Researcher: The site on this bacterial transcriptional repressor mixes greasy and charged helical side chains with loops that expose bare backbone. How does a nanobody satisfy such varied chemistry?

The target sequence is MGSPWGARVTLSVDSTPTFARRLKQARLHTGLSQKELGIRAGLDPHVASPRINQYERGKHEPKLETAERLAQALGIPAALLYTDDDLLAKLLLRWGSLSKQQKRELVKLIESTSEK

The starting nanobody is QVKLQESGGGLVQPGGSLRLSCASSVPILNNTRMGWYRQAPGKQRELVAGITGRGNTNYADSVKGRFTISRDDAKNTVFLQMNSLTTEDTAVYYCNAEIYRIFDSDDYWGQGTQVTVSS

The predicted pose of the binder on its target:
């Protein structure tokens, strides 16, 4: 087992479940360790690191309640953890910063475009 | 473009100490991981020490207790204090910055600074 800095972390999309990939991306972006994230999400400190590691390796996916706490600790919408499409994920990240008017105009734009 | 500038390398006797510095052209943020790597002739580059933007550190087993990574955020600078040096520590030392954006990451390297431990 190498150190977290001993090998470059490669974020693979081909074989990694969406949840695992999005969880790791968001964690690395926040700078939280696996242990810190798990503790903030309410996991027992003694198992926080190995539990988050299992989620990020795609070995186990948590129940929805735990996923929601993870998303809250990461400052992201929980839906992001289940979103494979990068464009939709980017929209989800920006959704909370949009005004009500901007949200309404965006939805109107989407509803007016041709369906293909 | 992130620029990294190492300094502080040189020649030192066994048992001696050196302090390496790495100045970054950008702030060290929560999404930034800084590290020191080294490469001896004929060997692969290996991690020596790392520090996250939140201050968590990690060390190679060969340097634990002898080397300390630290940072000065006001100067955007990371340091490697190297004590109790041996000839096996002789290498070119590289500063690395990895910046994790939510959908990708970028990786930056300094040019390296030579550390030579010899009598």
């Amino acid at each position: 087992m190498g150190s977290p800095w001993g090998a470059r972390v490669t974020l693979s999309v081909d074989s990694t479940p969406t949840f695992a990939r999005r969880l790791k991306q968001a964690r690395l972006h926040t700078g939280l360790s696996q242990k810190e994230l798990g503790i903030r999400a309410g996991l027992d400190p003694h198992v926080a690191s190995p539990r988050i590691n299992q989620y990020e390796r795609g070995k186990h996916e948590p129940k929805l309640e735990t996923a929601e706490r993870l998303a809250q600790a990461l400052g992201i919408p929980a839906a992001l953890l289940y979103t494979d499409d990068d464009l939709l994920a980017k929209l989800l990240l920006r959704w909370g910063s949009l005004s009500k008017q901007q949200k309404r105009e965006l939805v109107k734009l989407i509803e007016s475009t041709s369906e293909k | 473009q992130v620029k990294l500038q190492e300094s502080g390398g040189g020649l030192v006797q066994p048992g001696g100490s050196l302090r390496l510095s790495c100045a970054s052209s950008v702030p060290i943020l929560n999404n930034t991981r800084m590290g020191w790597y080294r490469q001896a002739p004929g060997k692969q580059r290996e991690l020596v020490a790392g520090i996250t933007g939140r201050g968590n550190t990690n060390y190679a087993d060969s340097v634990k207790g002898r080397f300390t990574i630290s940072r000065d955020d006001a100067k955007n600078t990371v340091f490697l204090q190297m004590n109790s040096l041996t000839t096996e520590d002789t290498a070119v030392y590289y500063c690395n910055a990895e910046i994790y954006r939510i959908f990708d990451s970028d990786d930056y390297w300094g040019q390296g600074t030579q550390v030579t431990v010899s009598s």

Modeller: The structures and binding effects here are computed from modelled interfaces, not measured. Numbering runs sequentially along each chain, without an antibody scheme. Initially, the binder's CDR3 sets Tyr100 against target Leu28, Ile102 against Ala26 and Leu93, and Phe103 against Ala89, Lys90 and Leu93. In the other binder loops, Asn31 meets target His29, Arg33 and Thr52 meet Trp5, and Arg54 hydrogen-bonds to the Thr30 backbone.

Researcher: What does Arg33→Ser + Asn56→Gln + Phe103→Tyr + Asp107→Trp do to the starting binder?

Modeller: The predicted effect is negative. The mutant cannot be placed reliably, so its contacts are unknown. It shortens the side chain on target Trp5 and adds a hydroxyl to the ring near Leu93, but no edit can be singled out.

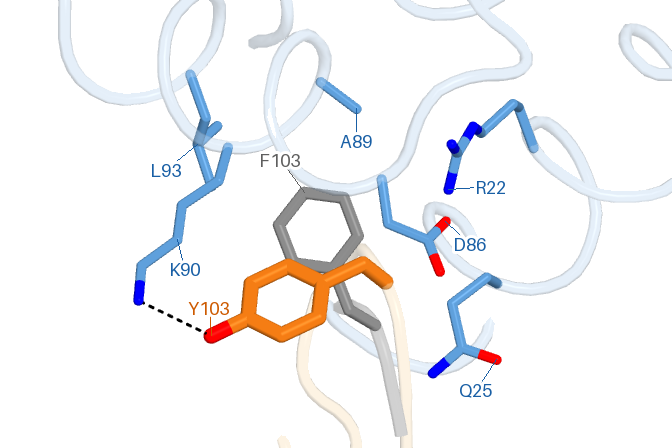
Phe103→Tyr near target Ala89, Lys90 and Leu93, with the old side chain gray, the new one orange and target residues blue. In every panel, a dashed line is a polar contact in that particular model; the text goes by what most predictions agree on, which may be fewer bonds.

Researcher: And Gly50→Glu + Thr52→Trp + Arg54→Gln + Asn58→Thr?

Modeller: It underperforms the start in silico, also without a trustworthy binding mode. Binder Arg54 had lain along target Gly31 and Leu32 while bonding to Thr30. Glutamine may not reach as well, or the bulk added at 50 and 52 may crowd the interface.

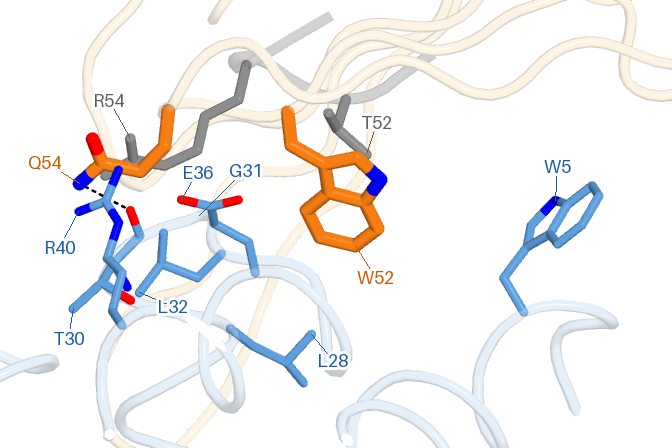
Arg54→Gln and Thr52→Trp with target Trp5, Thr30, Gly31 and Leu32.

Researcher: What about Gly50→Pro alone?

Modeller: It scores below the start, and its placement is uncertain. Binder Gly50 had no stable contact to lose. Proline restricts the backbone and lacks an amide hydrogen, so it may distort the base of CDR2.

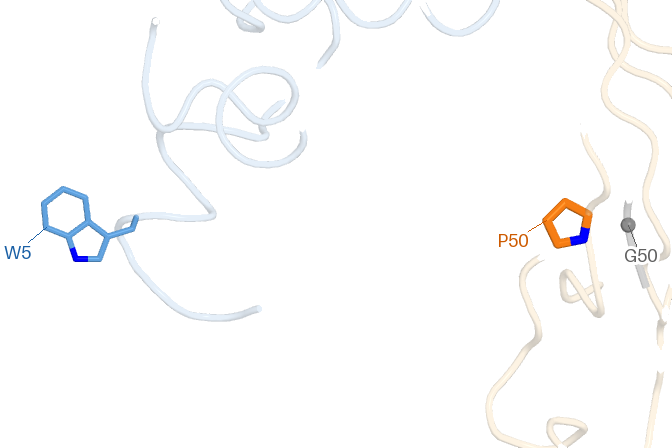
Gly50→Pro with target Trp5.

Researcher: How does Ile102→Phe fare?

Modeller: It comes out ahead in the prediction and becomes the current lead. Isoleucine reached target Ala26 and Leu93; phenylalanine keeps those and adds Gln25, His29 and Leu80. The broad ring probably fills this largely nonpolar hollow between helices more completely. The binder framework also gains contacts, with Tyr37 and Leu47 meeting target Pro4, and Arg45 meeting Met1.

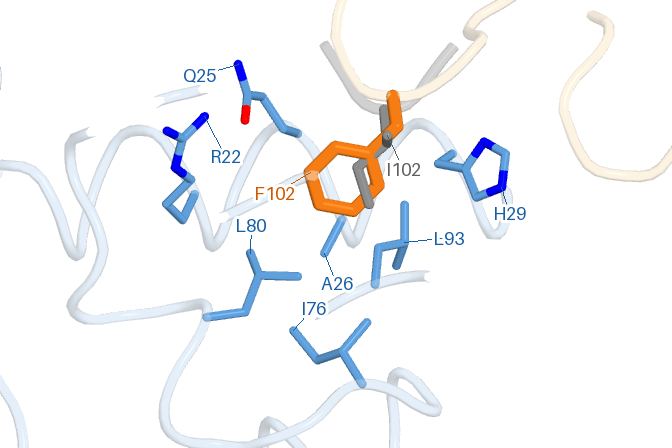
Ile102→Phe among target Gln25, Ala26, His29, Leu80 and Leu93.

Researcher: On that design, what about Gly50→Tyr + Ile51→Ala + Phe102→Tyr + Ser105→Leu?

Modeller: The predicted effect is strongly negative, and no dependable complex emerges. A hydroxyl at binder position 102 could be costly to bury near target Leu80 and Leu93. However, the other edits reshape positions that only grazed Trp5 or Arg8, and could also be responsible.

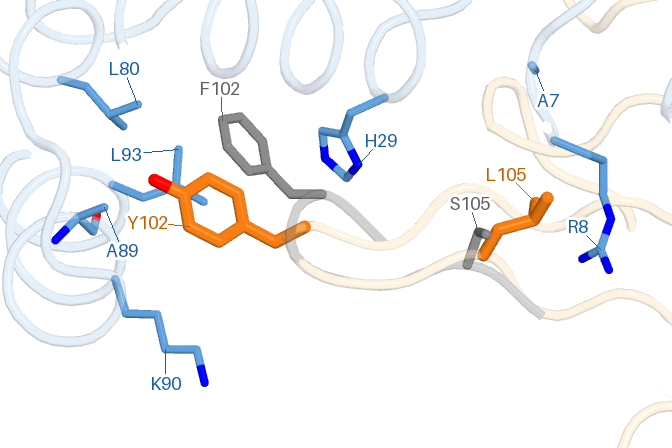
Phe102→Tyr and Ser105→Leu, laid onto the earlier design's pose, with target Arg8, His29, Leu80 and Leu93.

Researcher: What happens with Arg33→Ser by itself?

Modeller: It underperforms the current lead in silico. Arginine rested on target Trp5, while serine meets Pro4 instead. Binder Leu47 picks up Trp5, but Arg45 loses target Met1 and Glu98 loses Ser3. In this arrangement, the long side chain seems worth its proximity to the target's like-charged Arg27.

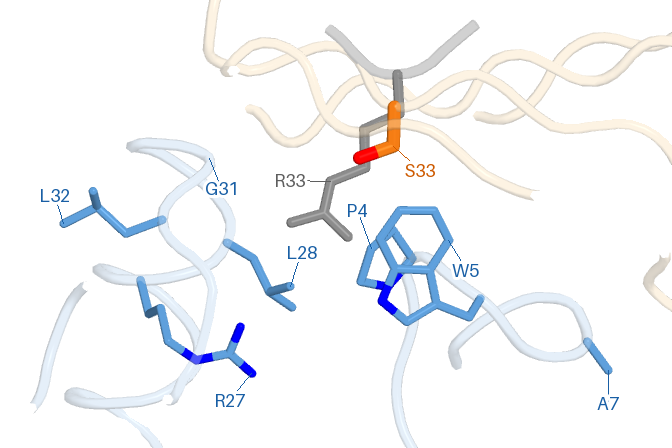
Arg33→Ser near target Pro4, Trp5 and Arg27.

Researcher: And Arg33→Leu + Asn56→Thr + Tyr100→Gln + Phe102→Gly?

Modeller: That mutant scores far below the current lead, with no credible docking arrangement. It removes both the ring against target Leu28 and the ring between Ala26 and Leu93. Losing so much nonpolar surface is a plausible cause, though the edits are not separated.

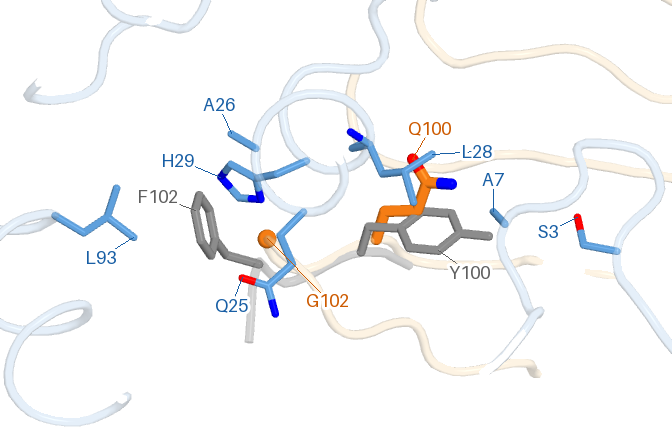
Phe102→Gly and Tyr100→Gln, laid onto the earlier design's pose, with target Ala26, Leu28, His29 and Leu93.

Researcher: What does Ser105→Ala do?

Modeller: The predicted effect is neutral, so the edit is not kept. Serine brushed target Arg8 and alanine brushes Val9, while binder Tyr100 loses a backbone hydrogen bond to target His29. The serine hydroxyl appears to contribute little here.

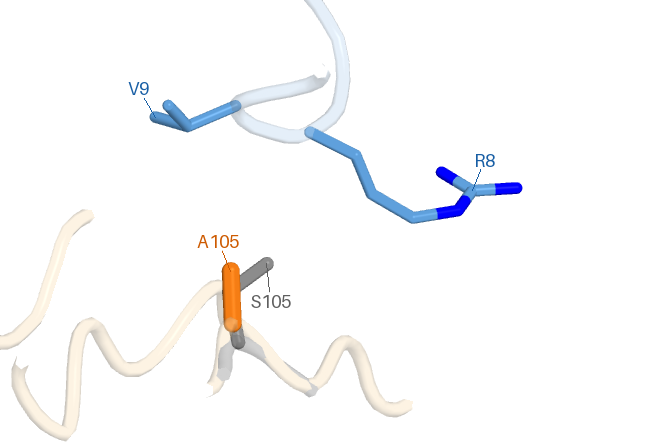
Ser105→Ala beside target Arg8 and Val9.

Researcher: And Arg101→Ala?

Modeller: It comes out behind in the prediction. Either side chain only skims target His29, so local contacts do not explain the result. Elsewhere, binder Asp107 loses its salt bridge to target Arg8, and Arg45 loses Met1, suggesting that Arg101 helps indirectly, perhaps by shaping CDR3.

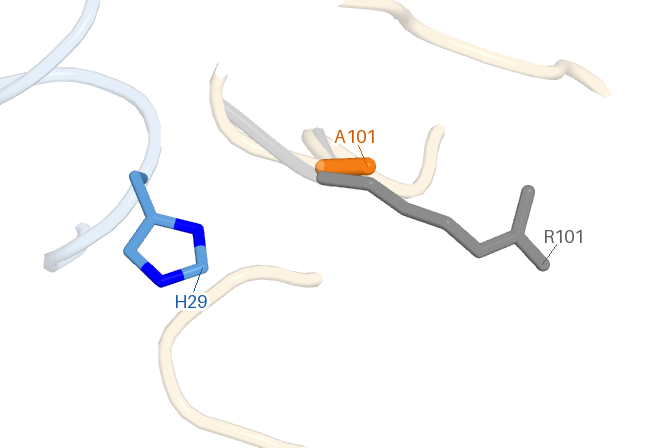
Arg101→Ala beside target His29.

Researcher: How about Asn31→Phe + Thr52→Val + Phe102→Leu + Asp107→His?

Modeller: It underperforms badly in silico, and its position on the target is unresolved. The edits alter the binder's contacts with target His29 and Trp5, shrink the side chain near Leu80 and remove the acid paired with Arg8. Any of these might contribute.

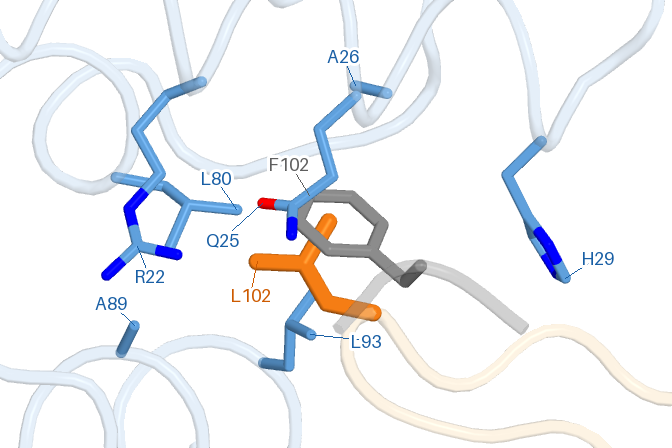
Phe102→Leu with target Ala26, His29, Leu80 and Leu93.

Researcher: What about Glu98→Lys + Ser105→Ala + Asp106→Tyr + Asp107→Ala?

Modeller: This mutant scores above the current lead and replaces it, with the binder sitting differently. Binder Ala105 and Ala107 form backbone-to-backbone hydrogen bonds with target Val9 and Ala7, much like paired strands. Tyr106 lies against target Ala7 and Arg8 and hydrogen-bonds to the latter, where aspartate had no lasting contact. Binder Gln1, Tyr100 and Tyr108 gain target Trp5, Leu11 and Gly6, respectively.

In exchange, position 107 gives up its salt bridge to target Arg8, and Lys98 drops glutamate's contacts with Ser3 and Arg8. Binder Arg33 leaves target Trp5, and Tyr37 and Leu47 leave Pro4. The backbone pairing plausibly outweighs these losses, but credit belongs to the set, especially as Ser105→Ala alone was neutral.

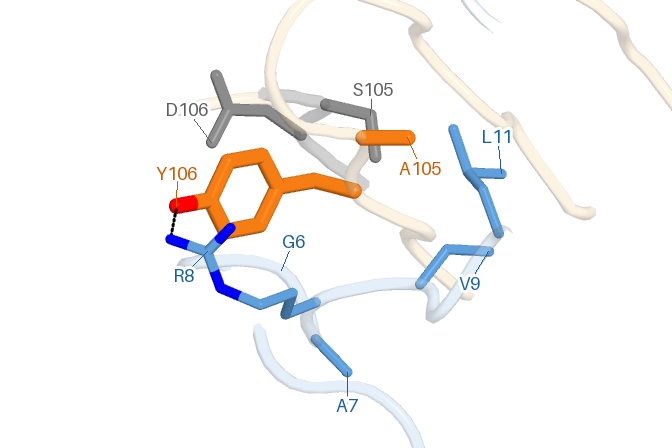
Asp106→Tyr and Ser105→Ala along target Ala7, Arg8 and Val9.

Researcher: From there, what does Arg101→Gly + Phe102→Leu + Ala105→Ser + Ala107→Asp do?

Modeller: The predicted effect is negative. Binder Leu102 keeps target Ala26, His29 and Leu93 and bonds to His29 through its backbone, but misses Gln25 and Leu80. Gly101, like arginine, hardly meets His29. Ser105 and Asp107 disengage, and the returning acid does not recover its salt bridge. A less filled hollow and the lost backbone pairing may both matter.

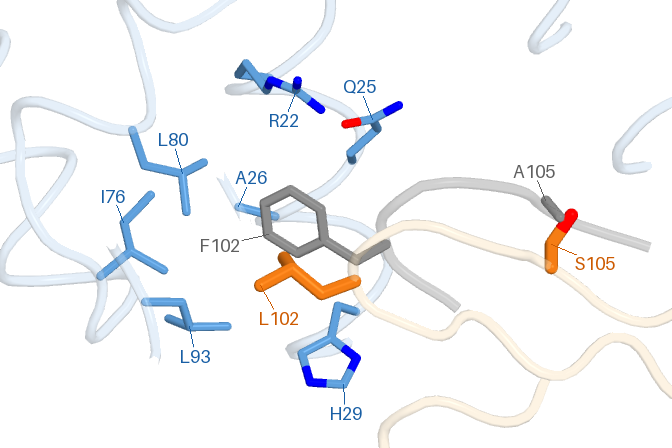
Phe102→Leu and Ala105→Ser, with target Gln25, Ala26, His29, Leu80 and Leu93.

Researcher: And Thr52→Asn?

Modeller: It outperforms the current lead in silico and is carried forward. Since the binder shifted, threonine has had no consistent partner. Asparagine hydrogen-bonds to the backbone of target Gly31, and binder Asn56 now does so too. The amide probably has the reach and geometry to satisfy this exposed loop backbone.

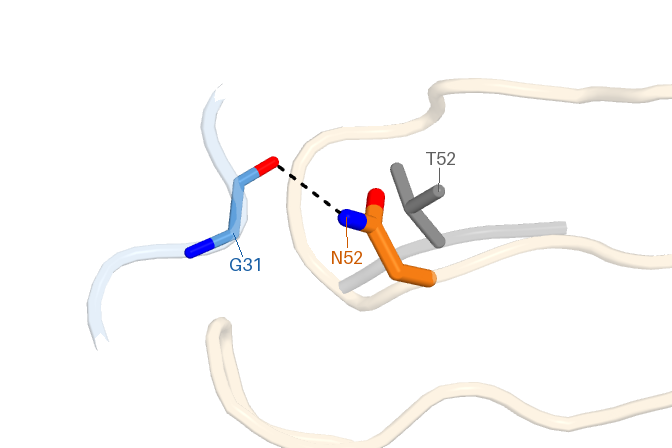
Thr52→Asn beside target Gly31.

Researcher: How does Arg54→Lys + Phe103→Leu + Ala105→Ser + Tyr106→Lys fare?

Modeller: It comes out far behind in the prediction, with no well-defined complex. Lysine at 54 keeps the charge but loses the flat guanidinium group, possibly weakening the hold on target Thr30. Leu103 offers less surface to target Leu93, and Lys106 brings positive charge toward Arg8. These possibilities cannot be told apart.

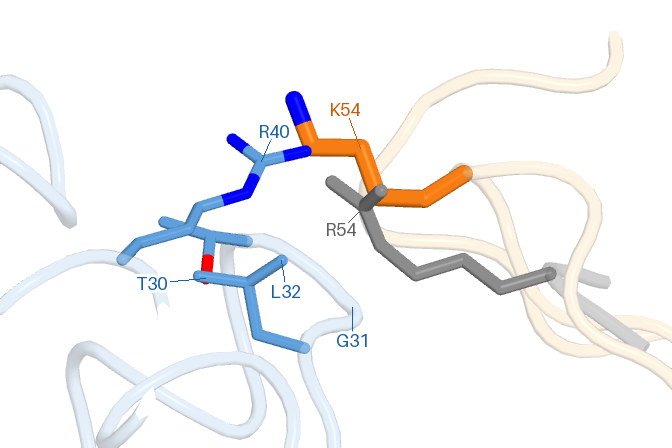
Arg54→Lys near target Thr30, Gly31, Leu32 and Arg40.

Researcher: What about Tyr100→Leu?

Modeller: It scores well below the current lead. The backbone hydrogen bond to target His29 survives, but leucine loses tyrosine's contacts with Leu11 and Leu28. Binder Asn31 also leaves target His29 and Ala105 loses its packing against Val9, although Asp104 gains Arg8. Hydrophobicity alone seems insufficient; the ring's reach probably lets it bridge the target's loop and helix.

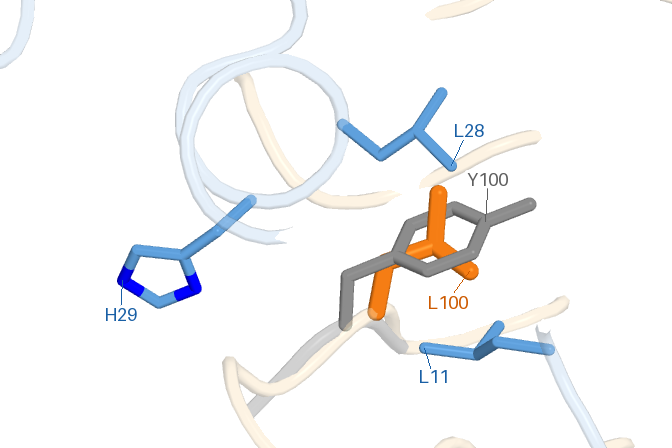
Tyr100→Leu with target Leu11, Leu28 and His29.

Researcher: And Asn52→Leu + Arg54→Ile + Tyr106→Glu + Ala107→Asp?

Modeller: The predicted effect is large and negative, and the binder moves. Leu52 and Ile54 cannot form side-chain hydrogen bonds, and merely graze target Gly31 and Glu36. Glu106 and Asp107 find no stable partner, even with target Arg8 available. Binder Asn56 and Ala105 lose their bonds to the target backbone, and Tyr100 leaves Leu11. Weakening CDR2 and CDR3 together probably explains the drop.

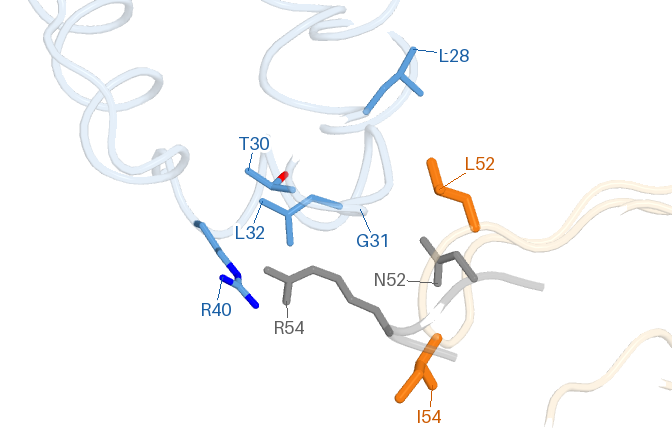
Arg54→Ile and Asn52→Leu near target Thr30, Gly31 and Leu32.

Researcher: Which design is best overall?

Modeller: The one carrying Thr52→Asn + Glu98→Lys + Ile102→Phe + Ser105→Ala + Asp106→Tyr + Asp107→Ala. It far outperforms the start in silico, though its modelled interface is only moderately certain.

Its sequence is QVKLQESGGGLVQPGGSLRLSCASSVPILNNTRMGWYRQAPGKQRELVAGINGRGNTNYADSVKGRFTISRDDAKNTVFLQMNSLTTEDTAVYYCNAKIYRFFDAYAYWGQGTQVTVSS

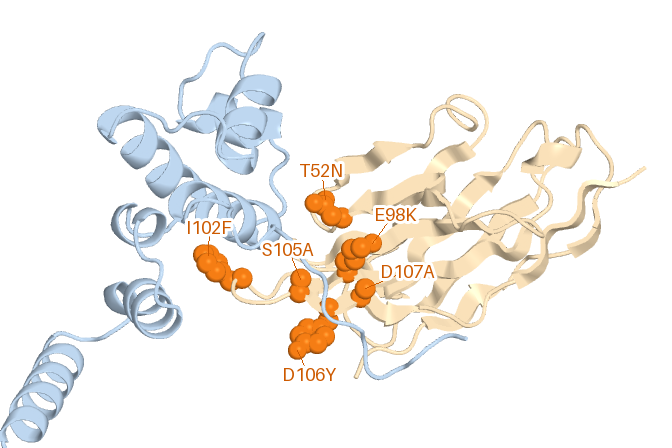
The whole final complex, with the target pale blue, the binder pale orange and side chains that differ from the start as orange spheres.

Researcher: So what does this target want from a binder?

Modeller: The predictions favor aromatic rings against its helices: binder Tyr100 spanning target Leu11 and Leu28, and Phe102 reaching Ala26, His29, Leu80 and Leu93. Single edits support both. Binder Phe103 covers target Ala89, Lys90 and Leu93, but was only changed in combination.

Along the target's N-terminal loop, they favor backbone pairing through binder Ala105 and Ala107, with Tyr106 against target Arg8, supported as a group. At target Thr30 and Gly31, they favor hydrogen-bonding side chains: binder Asn52, Arg54 and Asn56.

They argue against smaller aliphatic residues at 100 or 102, proline at 50 and trimming Arg101, despite how little it touches. With less certainty, they also disfavor greasy replacements at 52 and 54, and acids at 106 and 107, however inviting the target's Arg8 looks.